Designing a nanobody against a HesB/YadR/YfhF-family protein

This site on a HesB/YadR/YfhF-family protein from Desulfovibrionaceae poses a mixed chemical problem. Charged side chains lie beside methionines, aromatic rings and exposed backbone, so a binder must cover nonpolar surface while compensating the polar groups it takes away from water.

Target sequence: MFTLTVPAAMLDKLRAMLAEEDDGTCVRLREYKHGSGCSSKVILGLGMEEQDMDEDVRVDVEDVPFIAEKDFLVKYGTVFTLSFNDNNEVLLFAEQA

Starting nanobody: EVQLVESGGRLVRTGGSLRLSCAASGRIRSFYTMGWFRQAPGKEREVVAAILWGGGSTWHADFVKGRFTISRDNAKNTVYLQMNSLKPEDTAVYYCAADNTLFPIDLDADYWGQGTQVTVSS

Structure prediction before any mutation:
């Protein structure tokens, strides 16, 4: 079980994208490699994948299905917030200390 | 499986314009992010611009804002980079890439083209 705060505008974007995909597609919380050359670091973001019934935990925010692997939740906790940065990029924050 | 082929790179003068093309073979899914990277001699590869295939949302690096514009043509399965007001520091090999990312773009993209050389003379 995890908690995710999602801005309404972001839910609208995700709905529009999911409407173009197969019915089993979910929004996955995941790690990404970000940065430049040798200065890269791991950050959190979103992808779209089918649910793994064994390894994923699912939470629906309104009609939008979000998934995260159990190991991801062990590493980052269970409370998350989505937002936009100054470049309209999606940012995912883990709020556990 | 996706294959990407860049074209359009050439020698241009400072202040000139150029349009790069990236033709994709295979299916580009709506959640894929496609983008342009560049690598100048002796420098690290850097993200120039990106576009979400589904919906067409775009992002541009600060160093190219107002000068470069990414776009797509779904019917031709092609992504473009319109490059205006070119400077000598824009000289680089430009690469097209595609990845299953939804903000921000991933440095370890799954699919890459072979690159196209852009040279901007003084």

All structures and outcomes here come from computation, with designs judged by interface scoring and nothing measured experimentally. Numbering runs sequentially along each chain and follows no antibody scheme.

Initially, the nanobody's CDR1 loop meets target E20, E21 and M48, while CDR3 lies along the strands bearing target Y32, H34 and L46. Each design mutates the template, meaning the best design so far, and is compared with it.

Q: What happens with D to I at position 99 and T to A at position 101?

A: The design scores above the starting nanobody and becomes the template. In CDR3, D99 has no stable partner, whereas I99 packs against target Y32, which A101 also touches, as threonine does. Nonpolar cover for the ring may outweigh the lost salt bridge between binder D106 and target R30.

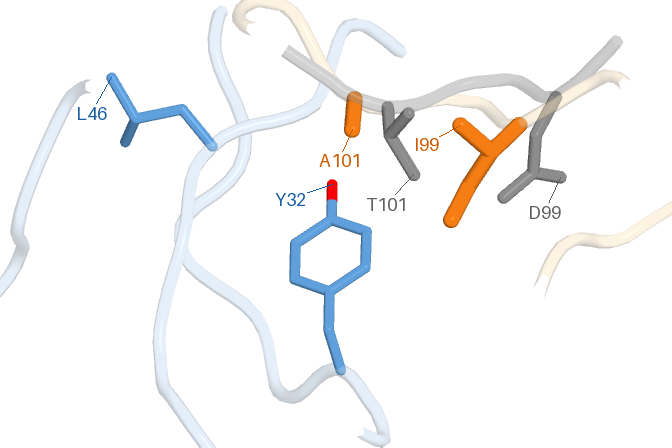
D to I at position 99 and T to A at position 101 near target Y32 and L46, with old side chains gray, new ones orange and target residues blue. Dashes in these pictures mark polar contacts in a single prediction; the discussion ignores those that don't recur across predictions.

Q: How does L to H at position 107 fare?

A: It is predicted to weaken binding and is dropped. This CDR3 leucine rests against target Y32, H34 and I43, while histidine only grazes H34 and G35. Lost hydrophobic packing is a likely cost.

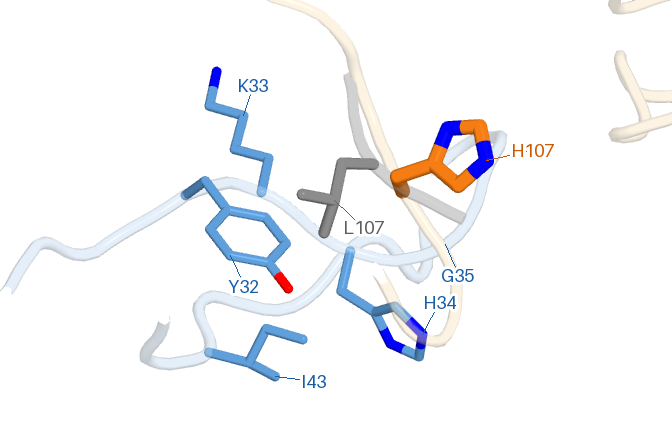
L to H at position 107 beside target Y32, H34, G35 and I43.

Q: What about L to Y at position 102?

A: The mutation is predicted to be neutral, so leucine stays. Both CDR3 residues make a backbone hydrogen bond with target L46 and touch M17. Tyrosine trades packing against target L46 and M48 for L14, F84 and V90, apparently an even exchange.

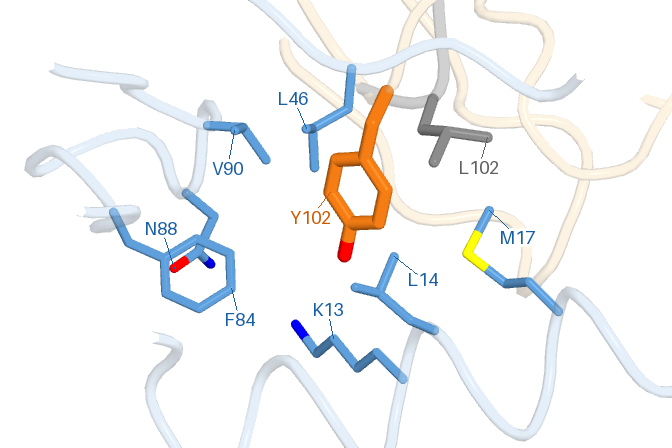
L to Y at position 102 among target L14, M17, L46, F84 and V90.

Q: What follows from G to D at position 55, F to N at position 103 and I to R at position 105?

A: This design is superior by the score and becomes the template. D55 gives CDR2 a new salt bridge to target K13. In CDR3, R105 keeps isoleucine's contact with target E89 and adds a salt bridge, while N103 touches target E89 and V90 instead of K13 and V90. Charge pairing plausibly helps, though no mutation is tested alone.

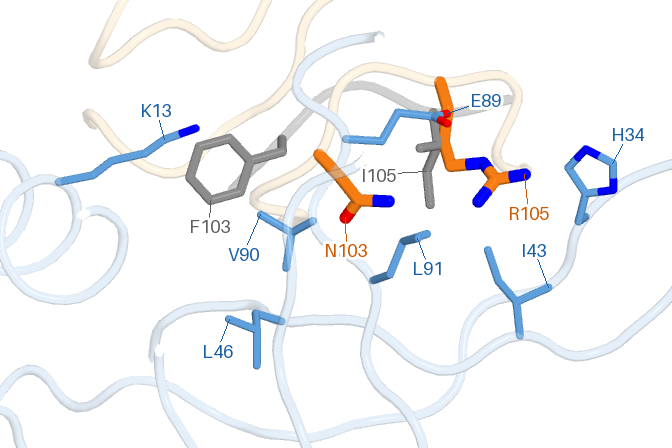
F to N at position 103 and I to R at position 105 near target K13, E89 and V90.

Q: And N to D at position 100, D to T at position 106 and D to S at position 108?

A: These CDR3 mutations score far below the template and are discarded. D100 loses asparagine's hydrogen bond to the target M48 backbone, perhaps because aspartate's side chain cannot donate one. T106 gives up a hydrogen bond to target H34, and S108 still bonds to target K33 but stops packing against it.

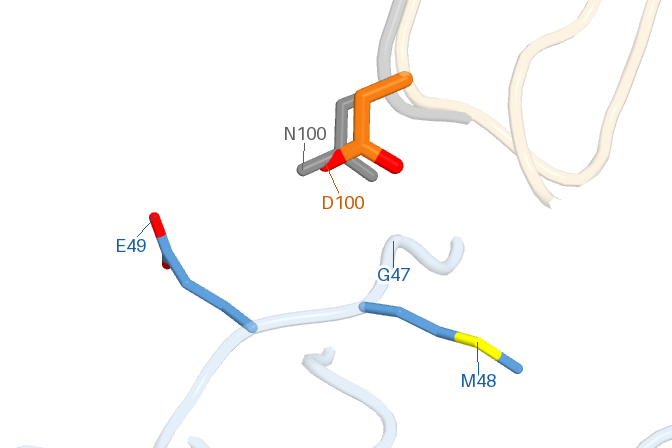
N to D at position 100 beside target G47, M48 and E49.

Q: What comes of F to H at position 31, D to A at position 106 and L to H at position 107?

A: Together they are predicted to strengthen binding greatly, giving a new template with a shifted pose. In CDR1, H31 retains packing against target E21 and M48 and adds a hydrogen bond to E21. A106 exchanges a bond to target H34 for contact with Y32. H107 replaces some of leucine's packing with hydrogen bonds to the target backbone at K33 and G35. Alone, that mutation scores below an earlier template, so its value seems to depend on context.

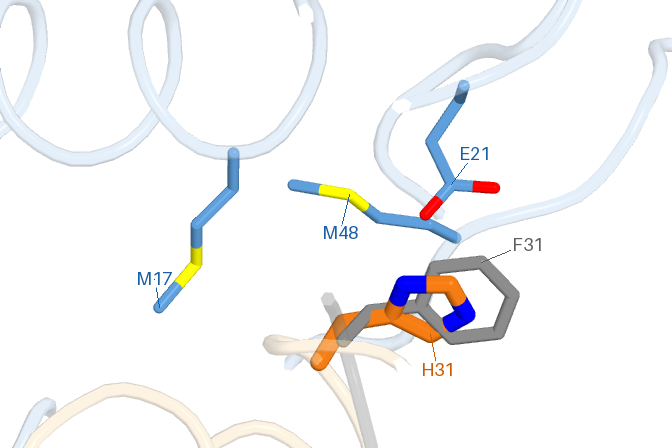
F to H at position 31 beside target M17, E21 and M48.

Q: How do R to K at position 29, W to S at position 59 and N to I at position 100 fare?

A: The design is far inferior by the score and is dropped. In the template, R29 pairs with target E21, W59 lies against target H34, and N100 bonds to target Y32 and M48. Disturbing all three CDRs may be too much, but the mutant cannot be placed reliably, leaving its contacts unknown.

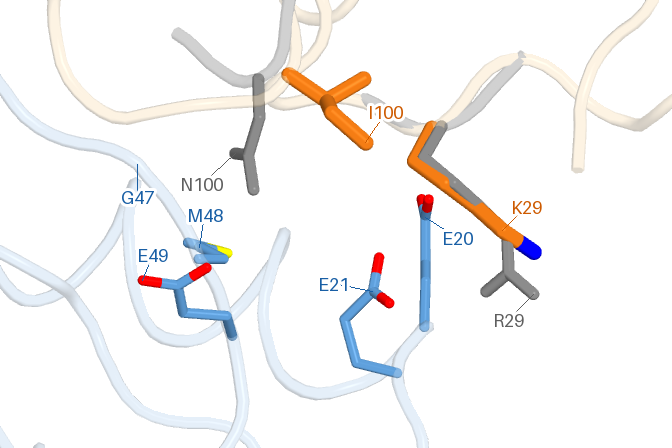
R to K at position 29 and N to I at position 100, overlaid on the template's pose near target E21 and M48.

Q: What does L to D at position 52 do?

A: It is predicted to be strongly deleterious and is rejected. This CDR2 leucine has no lasting target contact, and the mutant's pose is uncertain, so contacts offer no explanation. An unpaired, partly buried charge is one possibility.

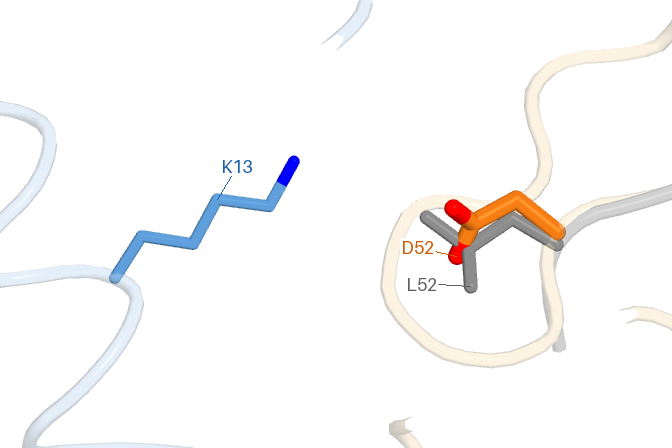
L to D at position 52, overlaid on the template's pose near target K13.

Q: What does L to Q at position 52 do?

A: It is predicted to be beneficial and joins the template. Glutamine only brushes target M17, too little to explain the gain. The position may suit a neutral polar group better than a short acidic one.

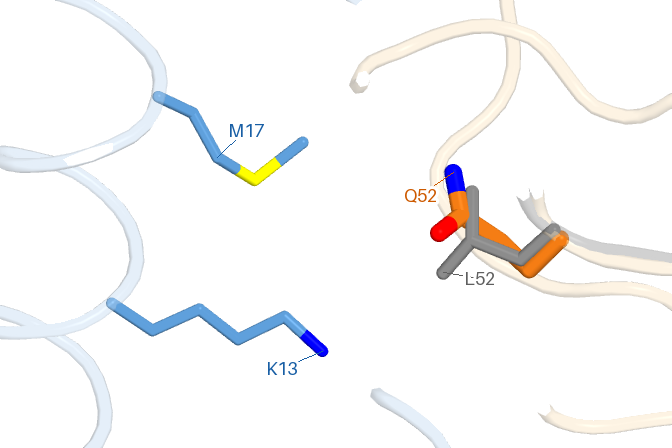
L to Q at position 52 near target K13 and M17.

Q: What about H to L at position 31, T to N at position 58 and H to T at position 107?

A: The design scores far below the template, which stays. L31 still touches target M48 but cannot replace histidine's hydrogen bond to E21. T107 keeps the bond to target G35 but loses K33 and H34, and N58 in CDR2 loses a faint contact with target E89. The missing histidine interactions are plausible causes.

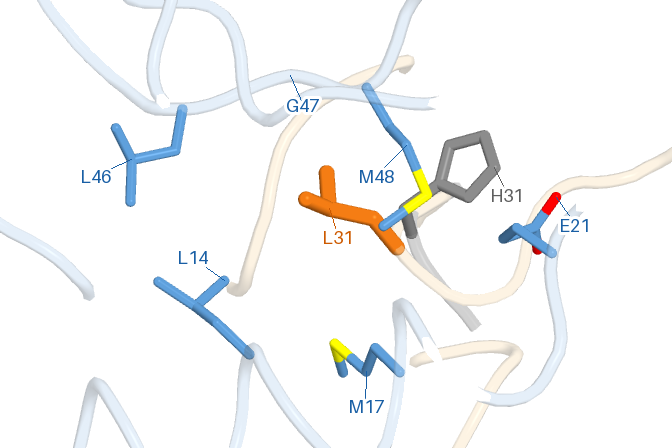
H to L at position 31 near target E21, G47 and M48.

Q: What happens with S to T at position 57, N to F at position 103 and R to E at position 105?

A: Binding is predicted to weaken sharply, so none is kept. F103 touches target V90 without asparagine's hydrogen bond to its backbone. E105 loses arginine's hold on target H34 and brings a like charge near E89, which may repel it. T57 in CDR2 loses only glancing contacts.

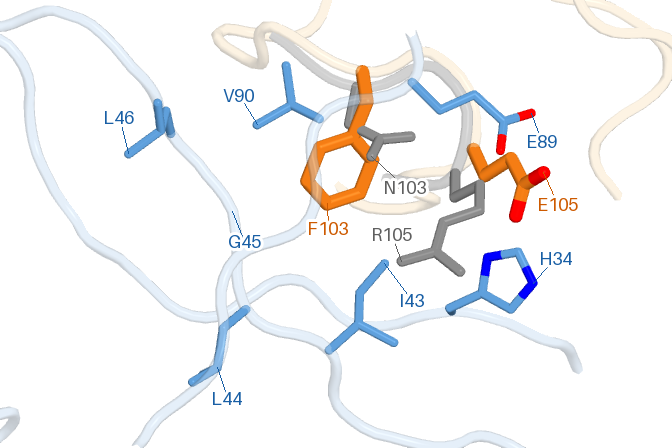
N to F at position 103 and R to E at position 105 near target H34, E89 and V90.

Q: And R to K at position 27, N to Y at position 103 and H to T at position 107?

A: This set is far inferior by the score and is discarded. K27 in CDR1 loses arginine's salt bridge to target E20, and T107 loses packing against target H34. Y103 spreads across target K13, M17, F84, E89 and V90, so broader contact at one position does not ensure a better design.

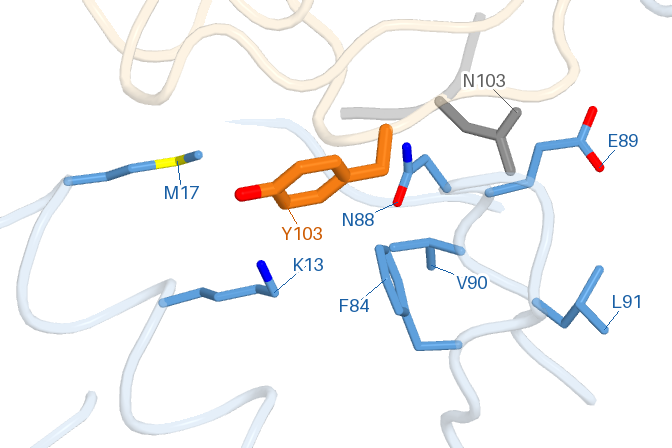
N to Y at position 103 among target K13, M17, F84, E89 and V90.

Q: How do H to Y at position 31 and R to I at position 105 fare?

A: The pair is predicted to be highly deleterious, and the template stands. Y31 keeps the hydrogen bond to target E21 but moves its packing from E21 and M48 to M17. I105 touches target Y32, K33, H34 and I43, yet loses the backbone hydrogen bond to H34. Binder R27 and V47 also lose contacts, suggesting a wider disturbance.

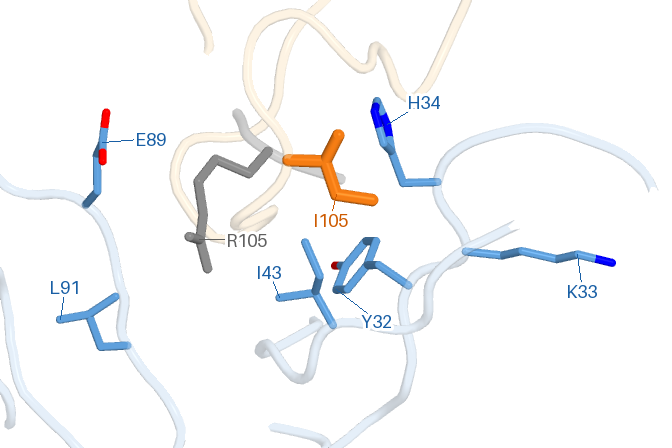
R to I at position 105 near target Y32, K33, H34 and I43.

Q: What follows from R to K at position 27, R to G at position 29 and H to F at position 107?

A: The result scores far below the template and is set aside. CDR1 loses its salt bridges to target E20 and E21. F107 only skims target K33 and H34, without histidine's hydrogen bonds. Polar anchoring probably suffers in both loops.

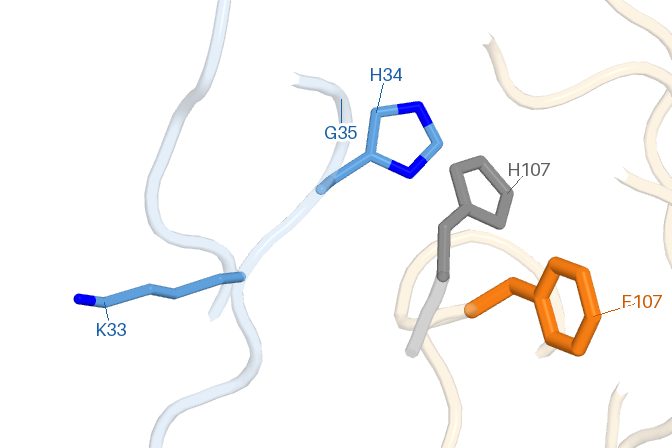
H to F at position 107 beside target K33, H34 and G35.

Q: What comes of H to S at position 31, N to M at position 100 and A to W at position 101?

A: They are predicted to weaken binding greatly and are dropped. No dependable pose emerges. The template's hydrogen bonds from H31 to target E21 and from N100 to target M48 are at risk, and tryptophan may not fit where alanine meets target Y32.

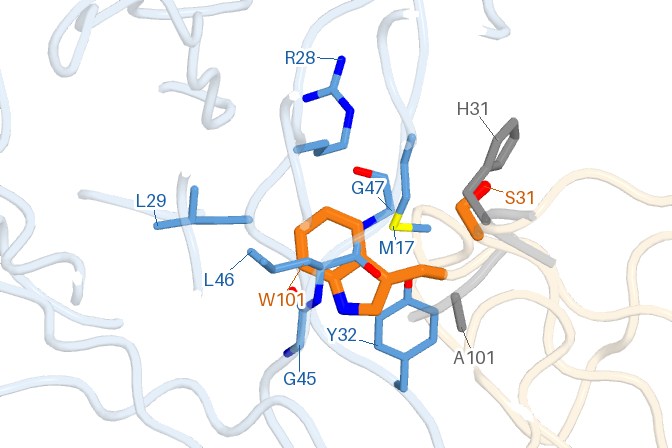
H to S at position 31 and A to W at position 101, overlaid on the template's pose near target M17, Y32 and L46.

Q: What does A to L at position 101 do?

A: It is far inferior by the score, so alanine stays. Leucine keeps contact with target Y32 and adds G45, but binder R27 and S30 lose their bonds to target E20. The extra bulk appears to displace other parts of the interface.

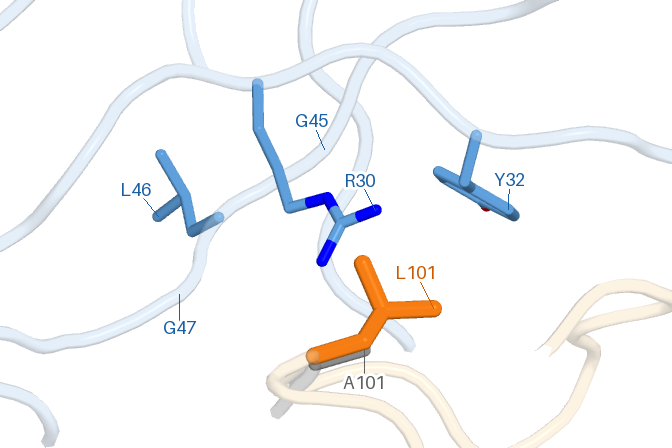
A to L at position 101 near target R30, Y32 and G45.

Q: What about Q to L at position 52, P to K at position 104 and H to R at position 107?

A: The combination is predicted to be strongly deleterious and is rejected. L52 reverses an earlier gain and only grazes target K13 and M17. K104 loosens proline's contact with target E89 despite its complementary charge. R107 holds target K33 and H34 but loses the hydrogen bond to G35. Their separate costs are unresolved.

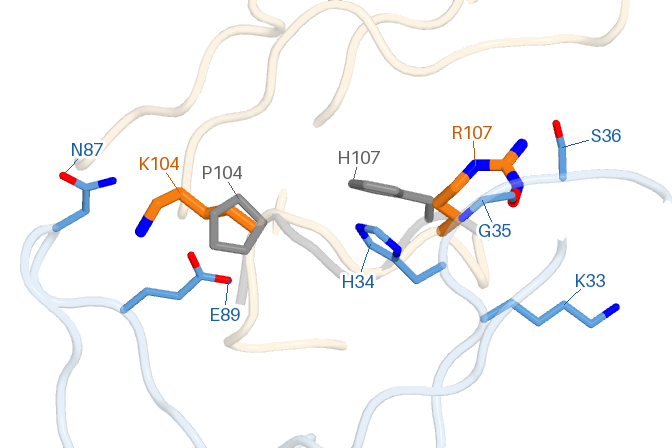
P to K at position 104 and H to R at position 107 near target K33, H34, G35 and E89.

Q: How do R to H at position 29, R to L at position 105 and A to I at position 106 fare?

A: They score far below the template, which is retained. The design has no trustworthy pose, so any explanation is tentative. It replaces the arginines that engage target E21 and H34, and may crowd the spot where A106 meets target Y32.

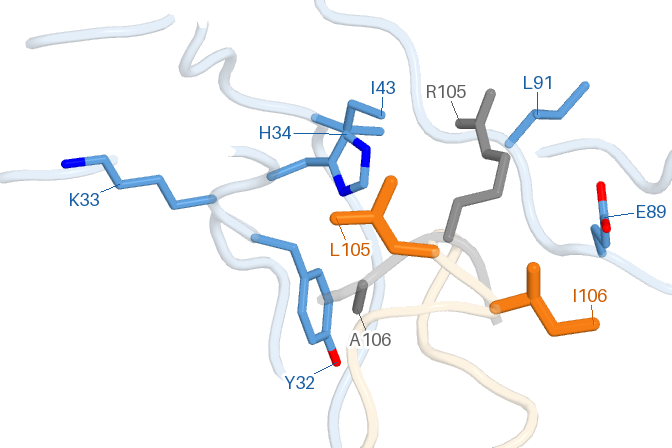
R to L at position 105 and A to I at position 106, overlaid on the template's pose near target Y32, H34 and E89.

The best design overall is the template completed by L to Q at position 52. It also carries H31, D55, I99, A101, N103, R105, A106 and H107, scores far above the starting nanobody and has a confidently predicted interface.

Final sequence: EVQLVESGGRLVRTGGSLRLSCAASGRIRSHYTMGWFRQAPGKEREVVAAIQWGDGSTWHADFVKGRFTISRDNAKNTVYLQMNSLKPEDTAVYYCAAINALNPRAHDADYWGQGTQVTVSS

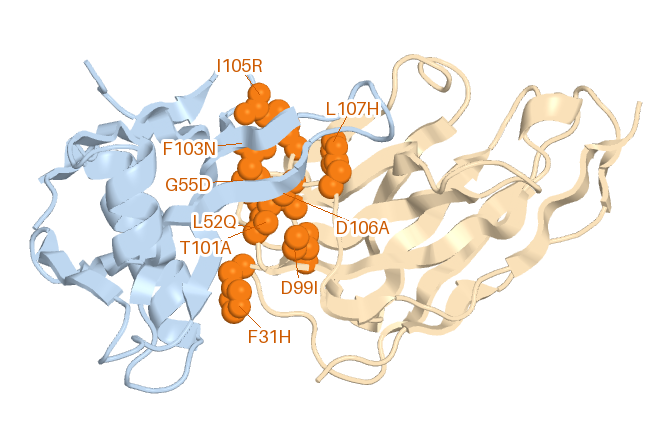
The whole final complex, with the target pale blue, the binder pale orange and side chains that differ from the start as orange spheres.

For this target, the predictions favor a CDR3 that combines compact nonpolar packing with hydrogen bonds to exposed backbone. Binder I99, A101 and A106 cover target Y32, while binder L102 rests on target M17, L46 and M48, with tyrosine a neutral substitute. Binder N100 and N103 offer amides to the backbone of target M48 and V90, respectively. Binder R105 and H107 hold the target stretch from K33 to G35, although histidine is favored only alongside other mutations.

Around this center, the predictions favor complementary charges and polar groups: binder R27 for target E20, binder R29 and H31 for target E21, and binder D55 for target K13. Glutamine is preferred at binder position 52, for reasons the contacts leave open.

The clearest things to avoid in the binder are aspartate at position 52 and a bulky residue such as leucine at position 101, each predicted to be strongly deleterious alone. The predictions also disfavor replacing the CDR1 arginines or the hydrogen-bonding residues at binder positions 31, 100, 103, 105 and 107, though that evidence comes from combined mutations.